Eighteen-residue-scale questions would be too grand a name: a workshop on swaps against Holliday junction resolvaseThe target is Holliday junction resolvase from Coriobacteriia, possibly one domain of it, and the binder is an 82-residue minibinder. Every structure here, and every change in binding, is what a computational model predicts; none of it was observed in an experiment.

Target sequence: MEGKRNRGEVTAELSEKVWARLCRENALVASEVWVDDASRVDFVAYRPHRPRDRSSNHATAAELESGTFTFVEVKSCMDDFTSGHGRTFEGDENWLVCPLELADSLASKGMLPKGAAVYSPDARGALRKRYDTSEFRQVRVAPAIELIWAMLRRKSSCETGAGFPV

Starting binder, the first baseline: GDFMQYIIDILLDIADDLLRRAKRRLERRGNPEAERVYNQIEAIKRDLRRARDRDNSDEVRRYLQELMDLVDEFQRVLREGR

Co-folded model of the target and the binder:
Amino acid sequence: MEGKRNRGEVTAELSEKVWARLCRENALVASEVWVDDASRVDFVAYRPHRPRDRSSNHATAAELESGTFTFVEVKSCMDDFTSGHGRTFEGDENWLVCPLELADSLASKGMLPKGAAVYSPDARGALRKRYDTSEFRQVRVAPAIELIWAMLRRKSSCETGAGFPV
Amino acid sequence: GDFMQYIIDILLDIADDLLRRAKRRLERRGNPEAERVYNQIEAIKRDLRRARDRDNSDEVRRYLQELMDLVDEFQRVLREGR
């Protein structure tokens, strides 16, 4: 039974890897973010746009809008992937994170989500991109301030990351 | 450098702008519910600034949630009282 970890254990393991990576690469990271009344995203991360070779100037709402939101959905197995309600790949970057076996199965069956990159752990446990349909990504509709607000409203974890130098 | 303090500053500026724009409307057309929430937002802004300056993350999180709830309430009250 070693090969039959339950879905909760798989999801927790993947989620820890996502959280760690998002915190390394982004300024703000939140989990279980309701981006509208009907859509909950497993993780949302934000990194501001930074001019080349310049320190940050005064922040404004307009400058906030130019940053990058990454939406991440974690799926543990095919049943998880097919049974979930509306998967929201509406960020500036979108990730599906899942076990390699699921990623390969989705690819072979023509079921890769459009507008997203698919990641799974490698043998060392690092998330590695396996497939990428980001070329079909639509432009983000949600205003940056509304997403920041959503990231901050919940009691779920919302932390600053190391990916924004001061 | 704490990105949370950076975000707090932006959110406080947005709240200030919301309150400034609404103030003229409230002065022309009395709206006691909106005025009450307005005053609550001003108070929580001061609390959030103090928490930010003390770098007290528990207080920052709490006051930020209260500010966000009050801003939502303010906008609802303004829509209903138009």

Problem: Would you say the I10→M/D72→Q candidate is a gain or a loss for binding? I10 is in the binder's helix 1, D72 in its helix 3.

Solution: Seemingly a loss, by the model's prediction, so the baseline stays. In the baseline, I10 packs against the target's A59 and L64, and D72 forms a salt bridge with the target's R153. The model gives no reliable pose for the candidate, so its new contacts can't be read. Glutamine has no charge to pair with R153, which may matter, but the two swaps can't be told apart.

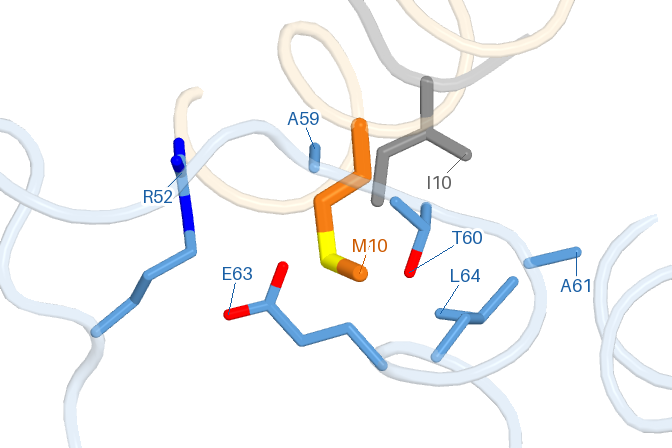
Close-up of I10→M, with the old side chain in gray, the new one in orange and target residues including A59, E63 and L64 in blue. Here and below, any dashes link polar atoms that lie close in one sampled model; some don't hold up in repeat predictions, and the text doesn't count them.

Problem: Is binding to the target diminished in the R61→Y/M68→P candidate? Both positions are in helix 3.

Solution: Yes, it is predicted to be diminished, and the baseline is kept. R61 hardly reaches the target's C158, while Y61 packs on C158, E159 and T160 and hydrogen-bonds to their backbone. P68 keeps M68's packing on the target's W149 and L152 but loses R153, and the binder's Q65 loses its hydrogen bond to the backbone of L152. Proline tends to strain a helix, which may outweigh the tyrosine's new contacts.

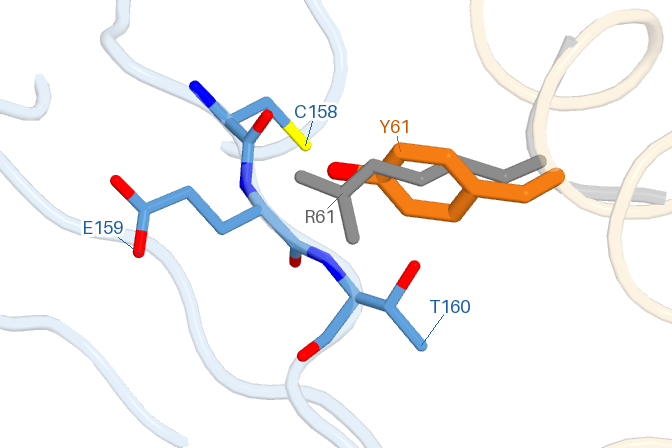
Close-up of R61→Y, with the old binder laid onto the new pose and the target's C158, E159 and T160 drawn.

Problem: What does Y6→W/D55→N do to the binder's affinity for the target? Y6 is in helix 1 and D55 in a loop.

Solution: Nothing meaningful; predicted affinity holds steady, and the baseline doesn't change. Y6 packs on the target's A59. W6 keeps that contact and adds P48, R52, E63 and L64. Position 55 has no steady contact with the target before or after. One large aromatic side chain seems able to stand in for another here, though the extra contacts bring no predicted gain.

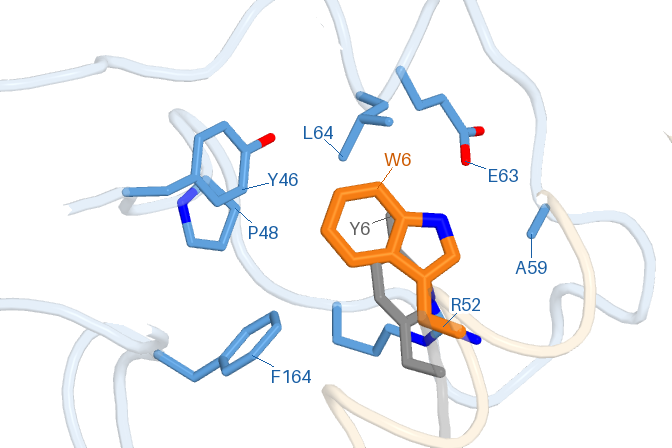
Close-up of Y6→W, with the target's P48, R52, A59, E63 and L64 among the residues drawn.

Problem: Would M68→H, in helix 3, hurt how this binder sticks to the target?

Solution: No, the model expects no real effect, and the baseline carries on unchanged. M68 packs on the target's W149, L152 and R153; H68 keeps only W149. Q65's hydrogen bond to the backbone of L152 and D72's salt bridge with R153 also go. In exchange, the binder's R61 hydrogen-bonds to the backbone of L152 and R153, although R62 now sits near the like charge of R154. The gains and losses may roughly cancel.

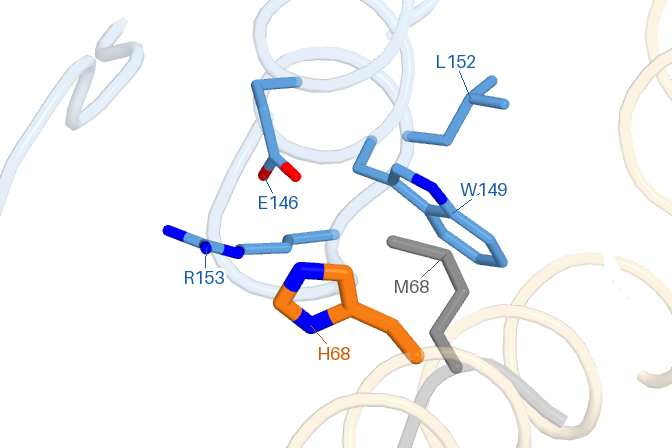
Close-up of M68→H, with the target's E146, W149, L152 and R153 drawn.

Problem: Is the R61→W/M68→H candidate worse at binding than the baseline?

Solution: No, the two are predicted to be comparable, so the baseline stays put. W61 packs on the target's L152, K155 and C158, where R61 scarcely touched C158. H68 again keeps W149 alone. The binder's D58 gains a salt bridge with K155 and L67 gains packing on W149, while V71 loses W149 and D72 loses its salt bridge with R153. As with the histidine alone, new contacts may be paying for lost ones.

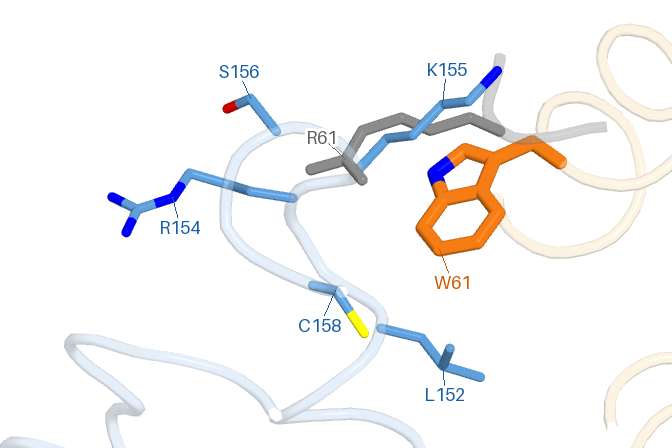
Close-up of R61→W, with the target's L152, R154, K155, S156 and C158 drawn.

Problem: Is the M4→K/V71→T candidate worth synthesizing if the goal is tighter binding? M4 is in helix 1, V71 in helix 3.

Solution: No, it probably binds worse, according to the model, and the baseline is retained. M4 packs on the target's L152 and T160, and V71 on W149. The candidate has no pose reliable enough to show what replaces those contacts. Lysine brings a charge and threonine a polar group to places held by nonpolar side chains, a likely reason for the loss, but the share of each swap is unknown.

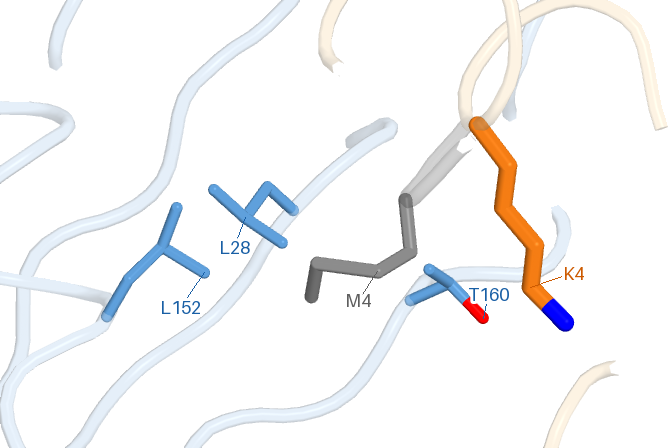
Close-up of M4→K, with the target's L28, L152 and T160 drawn.

Problem: Is the D9→P candidate, a single swap in helix 1, a gain or a loss for binding?

Solution: Seemingly a gain, and a large one by prediction, so the design with P9 becomes the new baseline. D9 has no steady contact with the target; P9 packs on the target's H58. Nearby, the binder's Y6 also packs on H58 and forms a backbone-to-backbone hydrogen bond with A59, and I14 reaches W149. M68 loses R153. Trading a charged side chain for a nonpolar one probably suits this contact, though that alone may not explain so large a change.

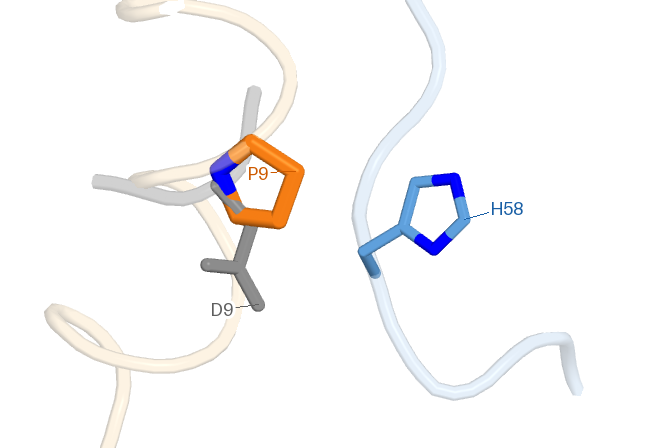
Close-up of D9→P beside the target's H58.

Problem: With P9 in place, is binding diminished in the M68→H candidate?

Solution: Yes, diminished, the model predicts, and the P9 baseline stands. H68 hydrogen-bonds to the backbone of the target's W149 and packs on W149 and R153, but it gives up M68's packing on L152. The binder's L64 loses L152 too, while L11 gains I145 and L67 gains W149. Less nonpolar contact with L152 may be part of the cost. The contacts don't settle why the same swap was neutral in the starting design.

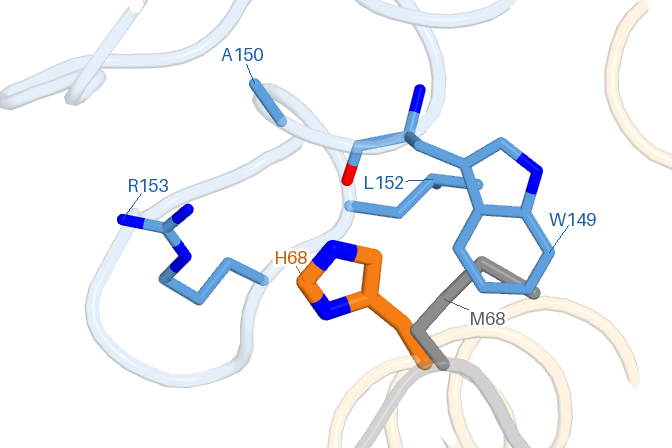
Close-up of M68→H, with the target's W149, A150, L152 and R153 drawn.

Problem: What does Y6→W do to affinity in the P9 baseline?

Solution: Nothing meaningful; predicted affinity is level, and Y6 remains in the baseline. Y6 packs on the target's R52, H58, A59 and F164 and hydrogen-bonds to E63. W6 loses R52 and that hydrogen bond, but packs on P48, E63 and L64 as well as H58, A59 and F164. The backbone hydrogen bond with A59 survives. The larger aromatic surface may make up for the lost polar contact.

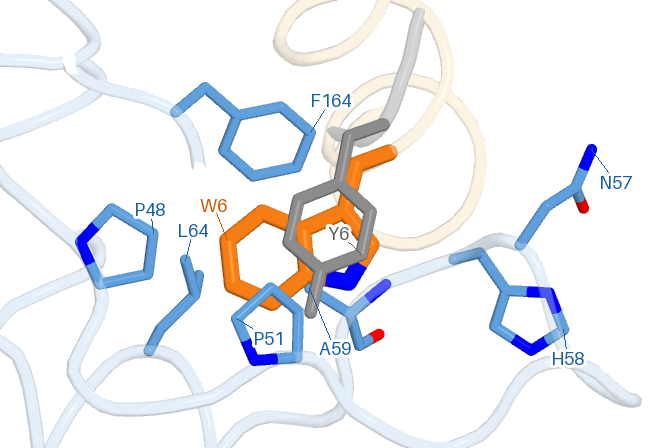
Close-up of Y6→W, with the target's P48, H58, A59, L64 and F164 among the residues drawn.

Problem: Would F3→L/E66→Q hurt how this binder sticks to the target? F3 is in helix 1, E66 in helix 3.

Solution: Yes, it's predicted to hurt, and badly; the baseline is unchanged. F3 packs on the target's A27, L28, Y46, I148 and F164. L3 keeps A27, L28 and F164 and picks up C158, but loses Y46 and I148. E66 only grazes R154, and Q66 has no steady contact. The binder's M68 gains R153. Leucine's smaller, non-aromatic side chain probably fills this nonpolar site less well, but the pair leaves E66→Q's share open.

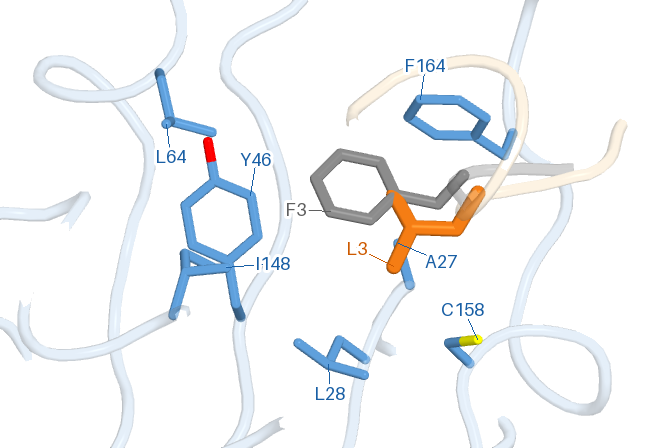
Close-up of F3→L, with the target's A27, L28, Y46, I148, C158 and F164 among the residues drawn.

Problem: Is the L11→V candidate, changed in helix 1, worse at binding than the baseline?

Solution: No, they're predicted to be comparable, and L11 stays in the baseline. Both side chains pack on the target's W149. Elsewhere, the binder's M4 gains E159 and L64 loses L152. Valine is smaller than leucine but just as nonpolar, which may be enough at this spot.

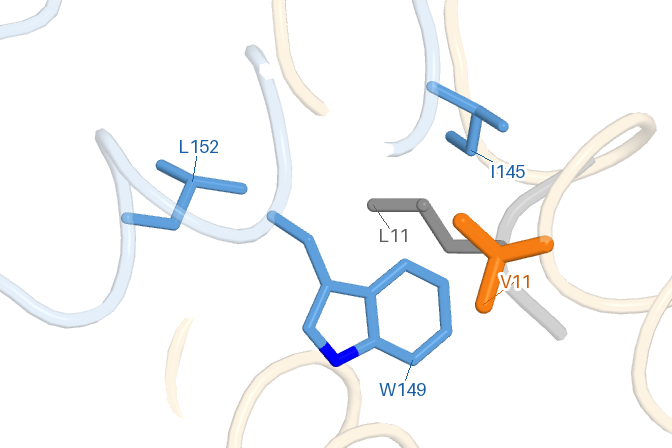
Close-up of L11→V, with the target's I145, W149 and L152 drawn.

Problem: Is the Y6→W/M68→H candidate worth synthesizing if the goal is tighter binding?

Solution: No, it probably binds worse, on the model's evidence, and the baseline holds. W6 gains the target's P48 and L64 and packs on E63, but loses R52, F164 and the hydrogen bond to E63. H68 hydrogen-bonds to the backbone of W149 and gains R153 but loses L152, as does the binder's L64. In this same baseline W6 alone was neutral and H68 alone was a loss, so the histidine is the likelier source of the cost.

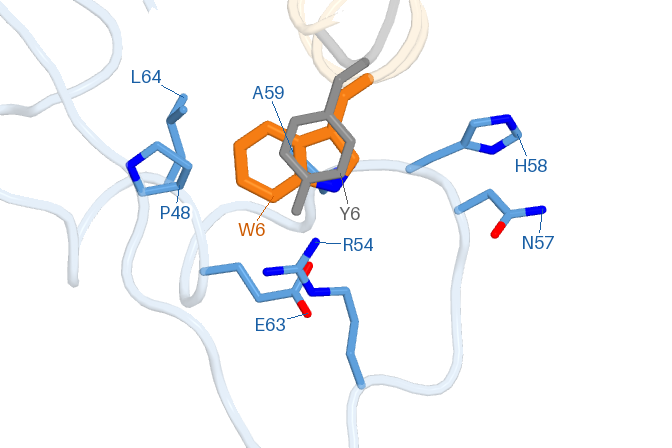
Close-up of Y6→W in the paired candidate, with the target's P48, H58, A59, E63 and L64 among the residues drawn.

Problem: Is Y6→N, on its own, a gain or a loss for binding?

Solution: Seemingly a loss, as predicted, and the baseline keeps its tyrosine. Y6's packing on the target's R52, H58, A59 and F164 disappears, along with its hydrogen bonds to A59 and E63. N6 packs only on V166. The binder's M68 gains R153, which doesn't make up the difference. Asparagine is small and polar, with no aromatic ring to cover this part of the target, a probable reason for the drop.

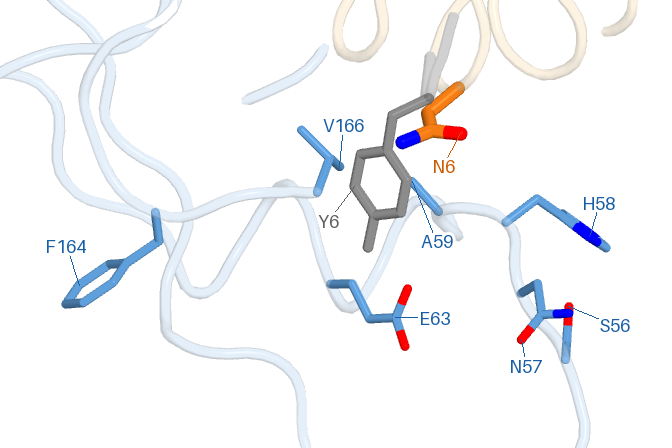
Close-up of Y6→N, with the target's H58, A59, E63, F164 and V166 among the residues drawn.

Problem: Is binding diminished in the D2→E/Y6→F candidate? D2 lies in the loop before helix 1.

Solution: Yes, diminished, by the model's estimate, so the baseline is not replaced. F6 still packs on the target's H58 and A59, adds N57 and keeps the backbone hydrogen bond with A59. It loses R52, F164 and the hydrogen bond to E63. Position 2 makes only glancing contact either way. The binder's D69 gains R154 and L64 loses L152. Phenylalanine lacks tyrosine's hydroxyl, which may matter, but D2→E can't be ruled out as a contributor.

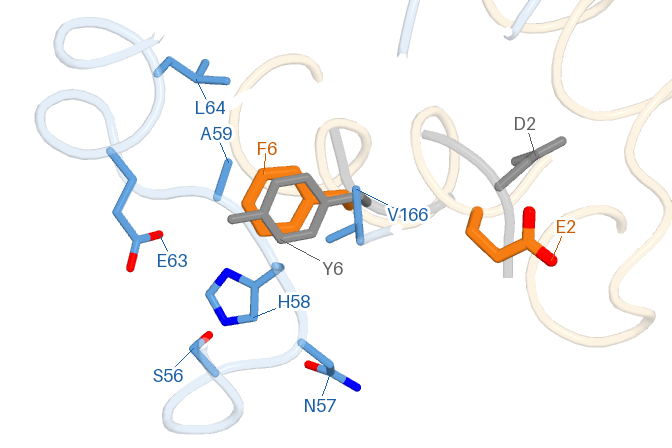
Close-up of Y6→F and D2→E, with the target's N57, H58, A59, E63 and V166 among the residues drawn.

Problem: What does I14→Y/M68→H do to the binder's affinity for the target? I14 is in helix 1, facing the same region as M68 in helix 3.

Solution: Raises it, with a large predicted gain, so Y14 and H68 join P9 in the new baseline. Y14 keeps I14's packing on the target's I145 and W149 and adds E146. H68 hydrogen-bonds to both the backbone and side chain of W149, and packs on W149, L152 and R153. The binder's A15 and L18 also reach W149, Y6 packs on E63, and L11 leaves W149. H68 alone was a loss in the previous baseline, so the gain depends on Y14, by itself or in partnership; Y14 was never tried alone.

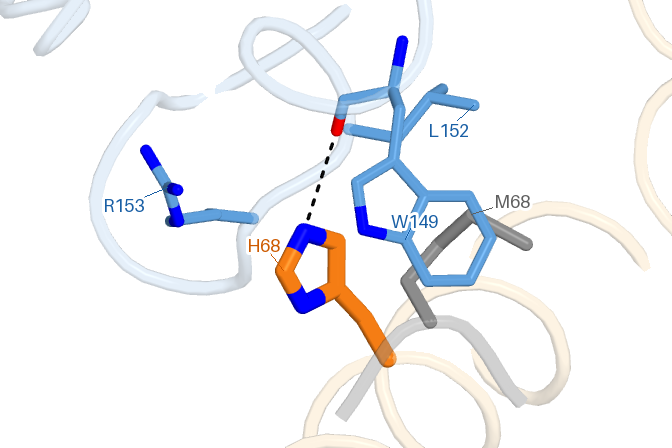
Close-up of M68→H, with the target's W149, L152 and R153 drawn.

Problem: Would L11→F hurt how this binder, now with P9, Y14 and H68, sticks to the target?

Solution: Yes, it's predicted to hurt, and the baseline keeps L11. L11 packs on the target's L152, whereas F11 packs on I145, I148 and W149. The binder's F3 gains I148, I10 gains A59, and L64's backbone hydrogen-bonds to W149. Against that, D2 loses T160, Y6 loses its packing on E63 and I10 loses I145. The bulkier ring may disturb its neighbors, which would fit with the smaller valine having been neutral earlier.

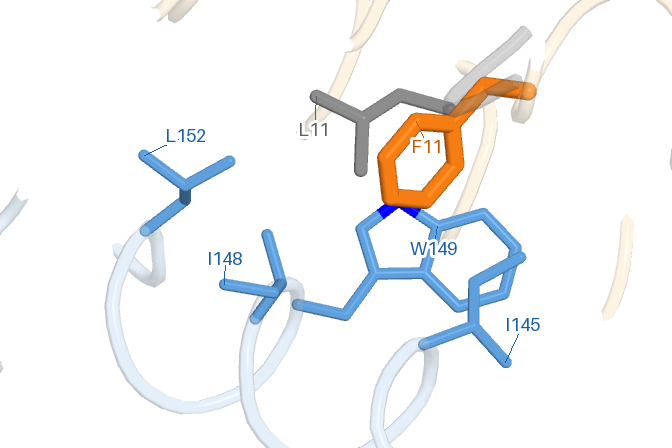
Close-up of L11→F, with the target's I145, I148, W149 and L152 drawn.

Problem: Is the I7→F/P9→N candidate worse at binding than the baseline? Both swaps are in helix 1.

Solution: Yes, worse, the model predicts, and the baseline stays. I7 makes slight contact with the target's A59, L64 and I148; F7 packs on L28, Y46, L64, I148 and L152. N9 loses P9's packing on H58. The whole binder shifts: F3 gives up L28 and Y46, and D2 gives up T160, while I10 gains A59 and L11 gains I145 and W149. F7 may be crowding F3 out, but the lost proline could be to blame as well.

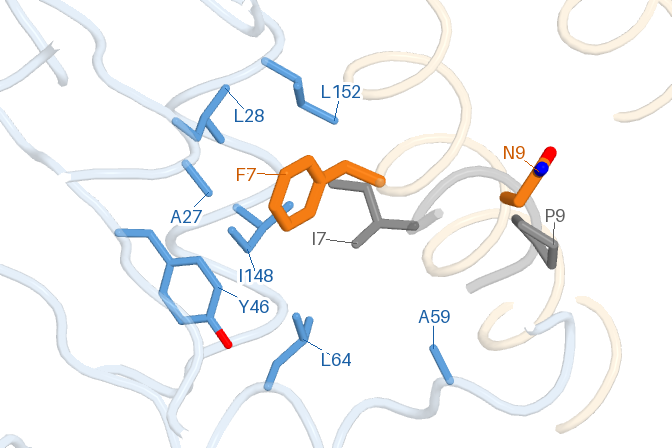
Close-up of I7→F and P9→N, with the target's L28, Y46, L64, I148 and L152 among the residues drawn.

Problem: Is the R61→A/L64→G candidate, with two swaps in helix 3, worth synthesizing if the goal is tighter binding?

Solution: No, it probably binds far worse, in the model's view, and the baseline is kept. R61 forms a salt bridge with the target's E159, which uncharged alanine cannot. The binder's L64 touches L152 only lightly, and G64 not at all. M4 loses T160, and Y6 loses N57 and its hydrogen bond to E63; new packing by F3 on I148, Y6 on P48 and I10 on A59 doesn't compensate. The lost charge pair is a plausible cause, but glycine can also loosen a helix, and the two weren't separated.

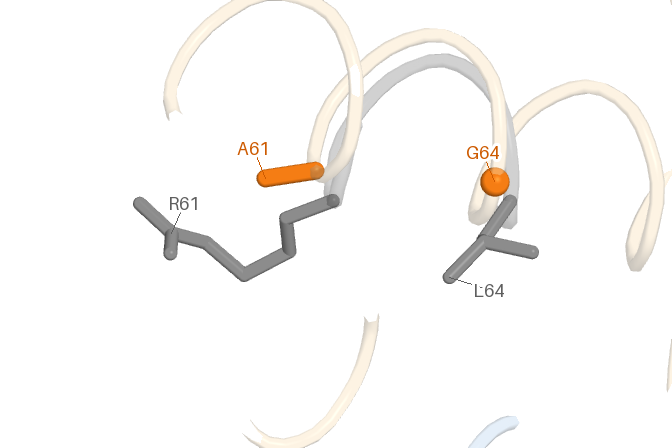
Close-up of R61→A and L64→G, with the old binder laid onto the new pose and no target residue close enough to be drawn.

The best design overall is therefore the last baseline, which differs from the start by D9→P, I14→Y and M68→H and is predicted to bind far better than it.

Final binder: GDFMQYIIPILLDYADDLLRRAKRRLERRGNPEAERVYNQIEAIKRDLRRARDRDNSDEVRRYLQELHDLVDEFQRVLREGR

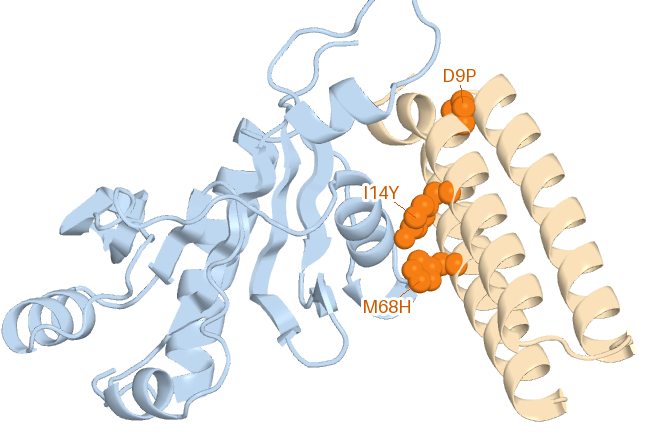
The whole final complex, with the target in pale blue, the binder in pale orange and the side chains that differ from the start as orange spheres.

What does this target want from a binder? The predictions favor a nonpolar helix 1 with aromatic side chains at a few places. Position 3 seems to want phenylalanine against the target's A27, L28, Y46 and F164, though leucine was tried only alongside another swap. Position 6 wants a large aromatic: tyrosine and tryptophan are level, asparagine loses, and phenylalanine lost in a pair. Proline at 9 suits H58. Position 11 accepts leucine or valine, but not the bulkier phenylalanine.

Around the target's W149, the predictions favor tyrosine at 14 together with histidine at 68. That histidine depends on its surroundings: neutral in the starting design, a loss once P9 was in, and part of a large gain beside Y14. In helix 3, arginine at 61 can pair with E159 in the final design, although tryptophan was tolerated there earlier.

What to avoid is less certain where swaps came together: charge at position 4, polar threonine at 71, proline at 68, and the loss of both R61 and L64. More contacts did not reliably mean better predicted binding, so a new side chain is best judged by what it does to its neighbors too.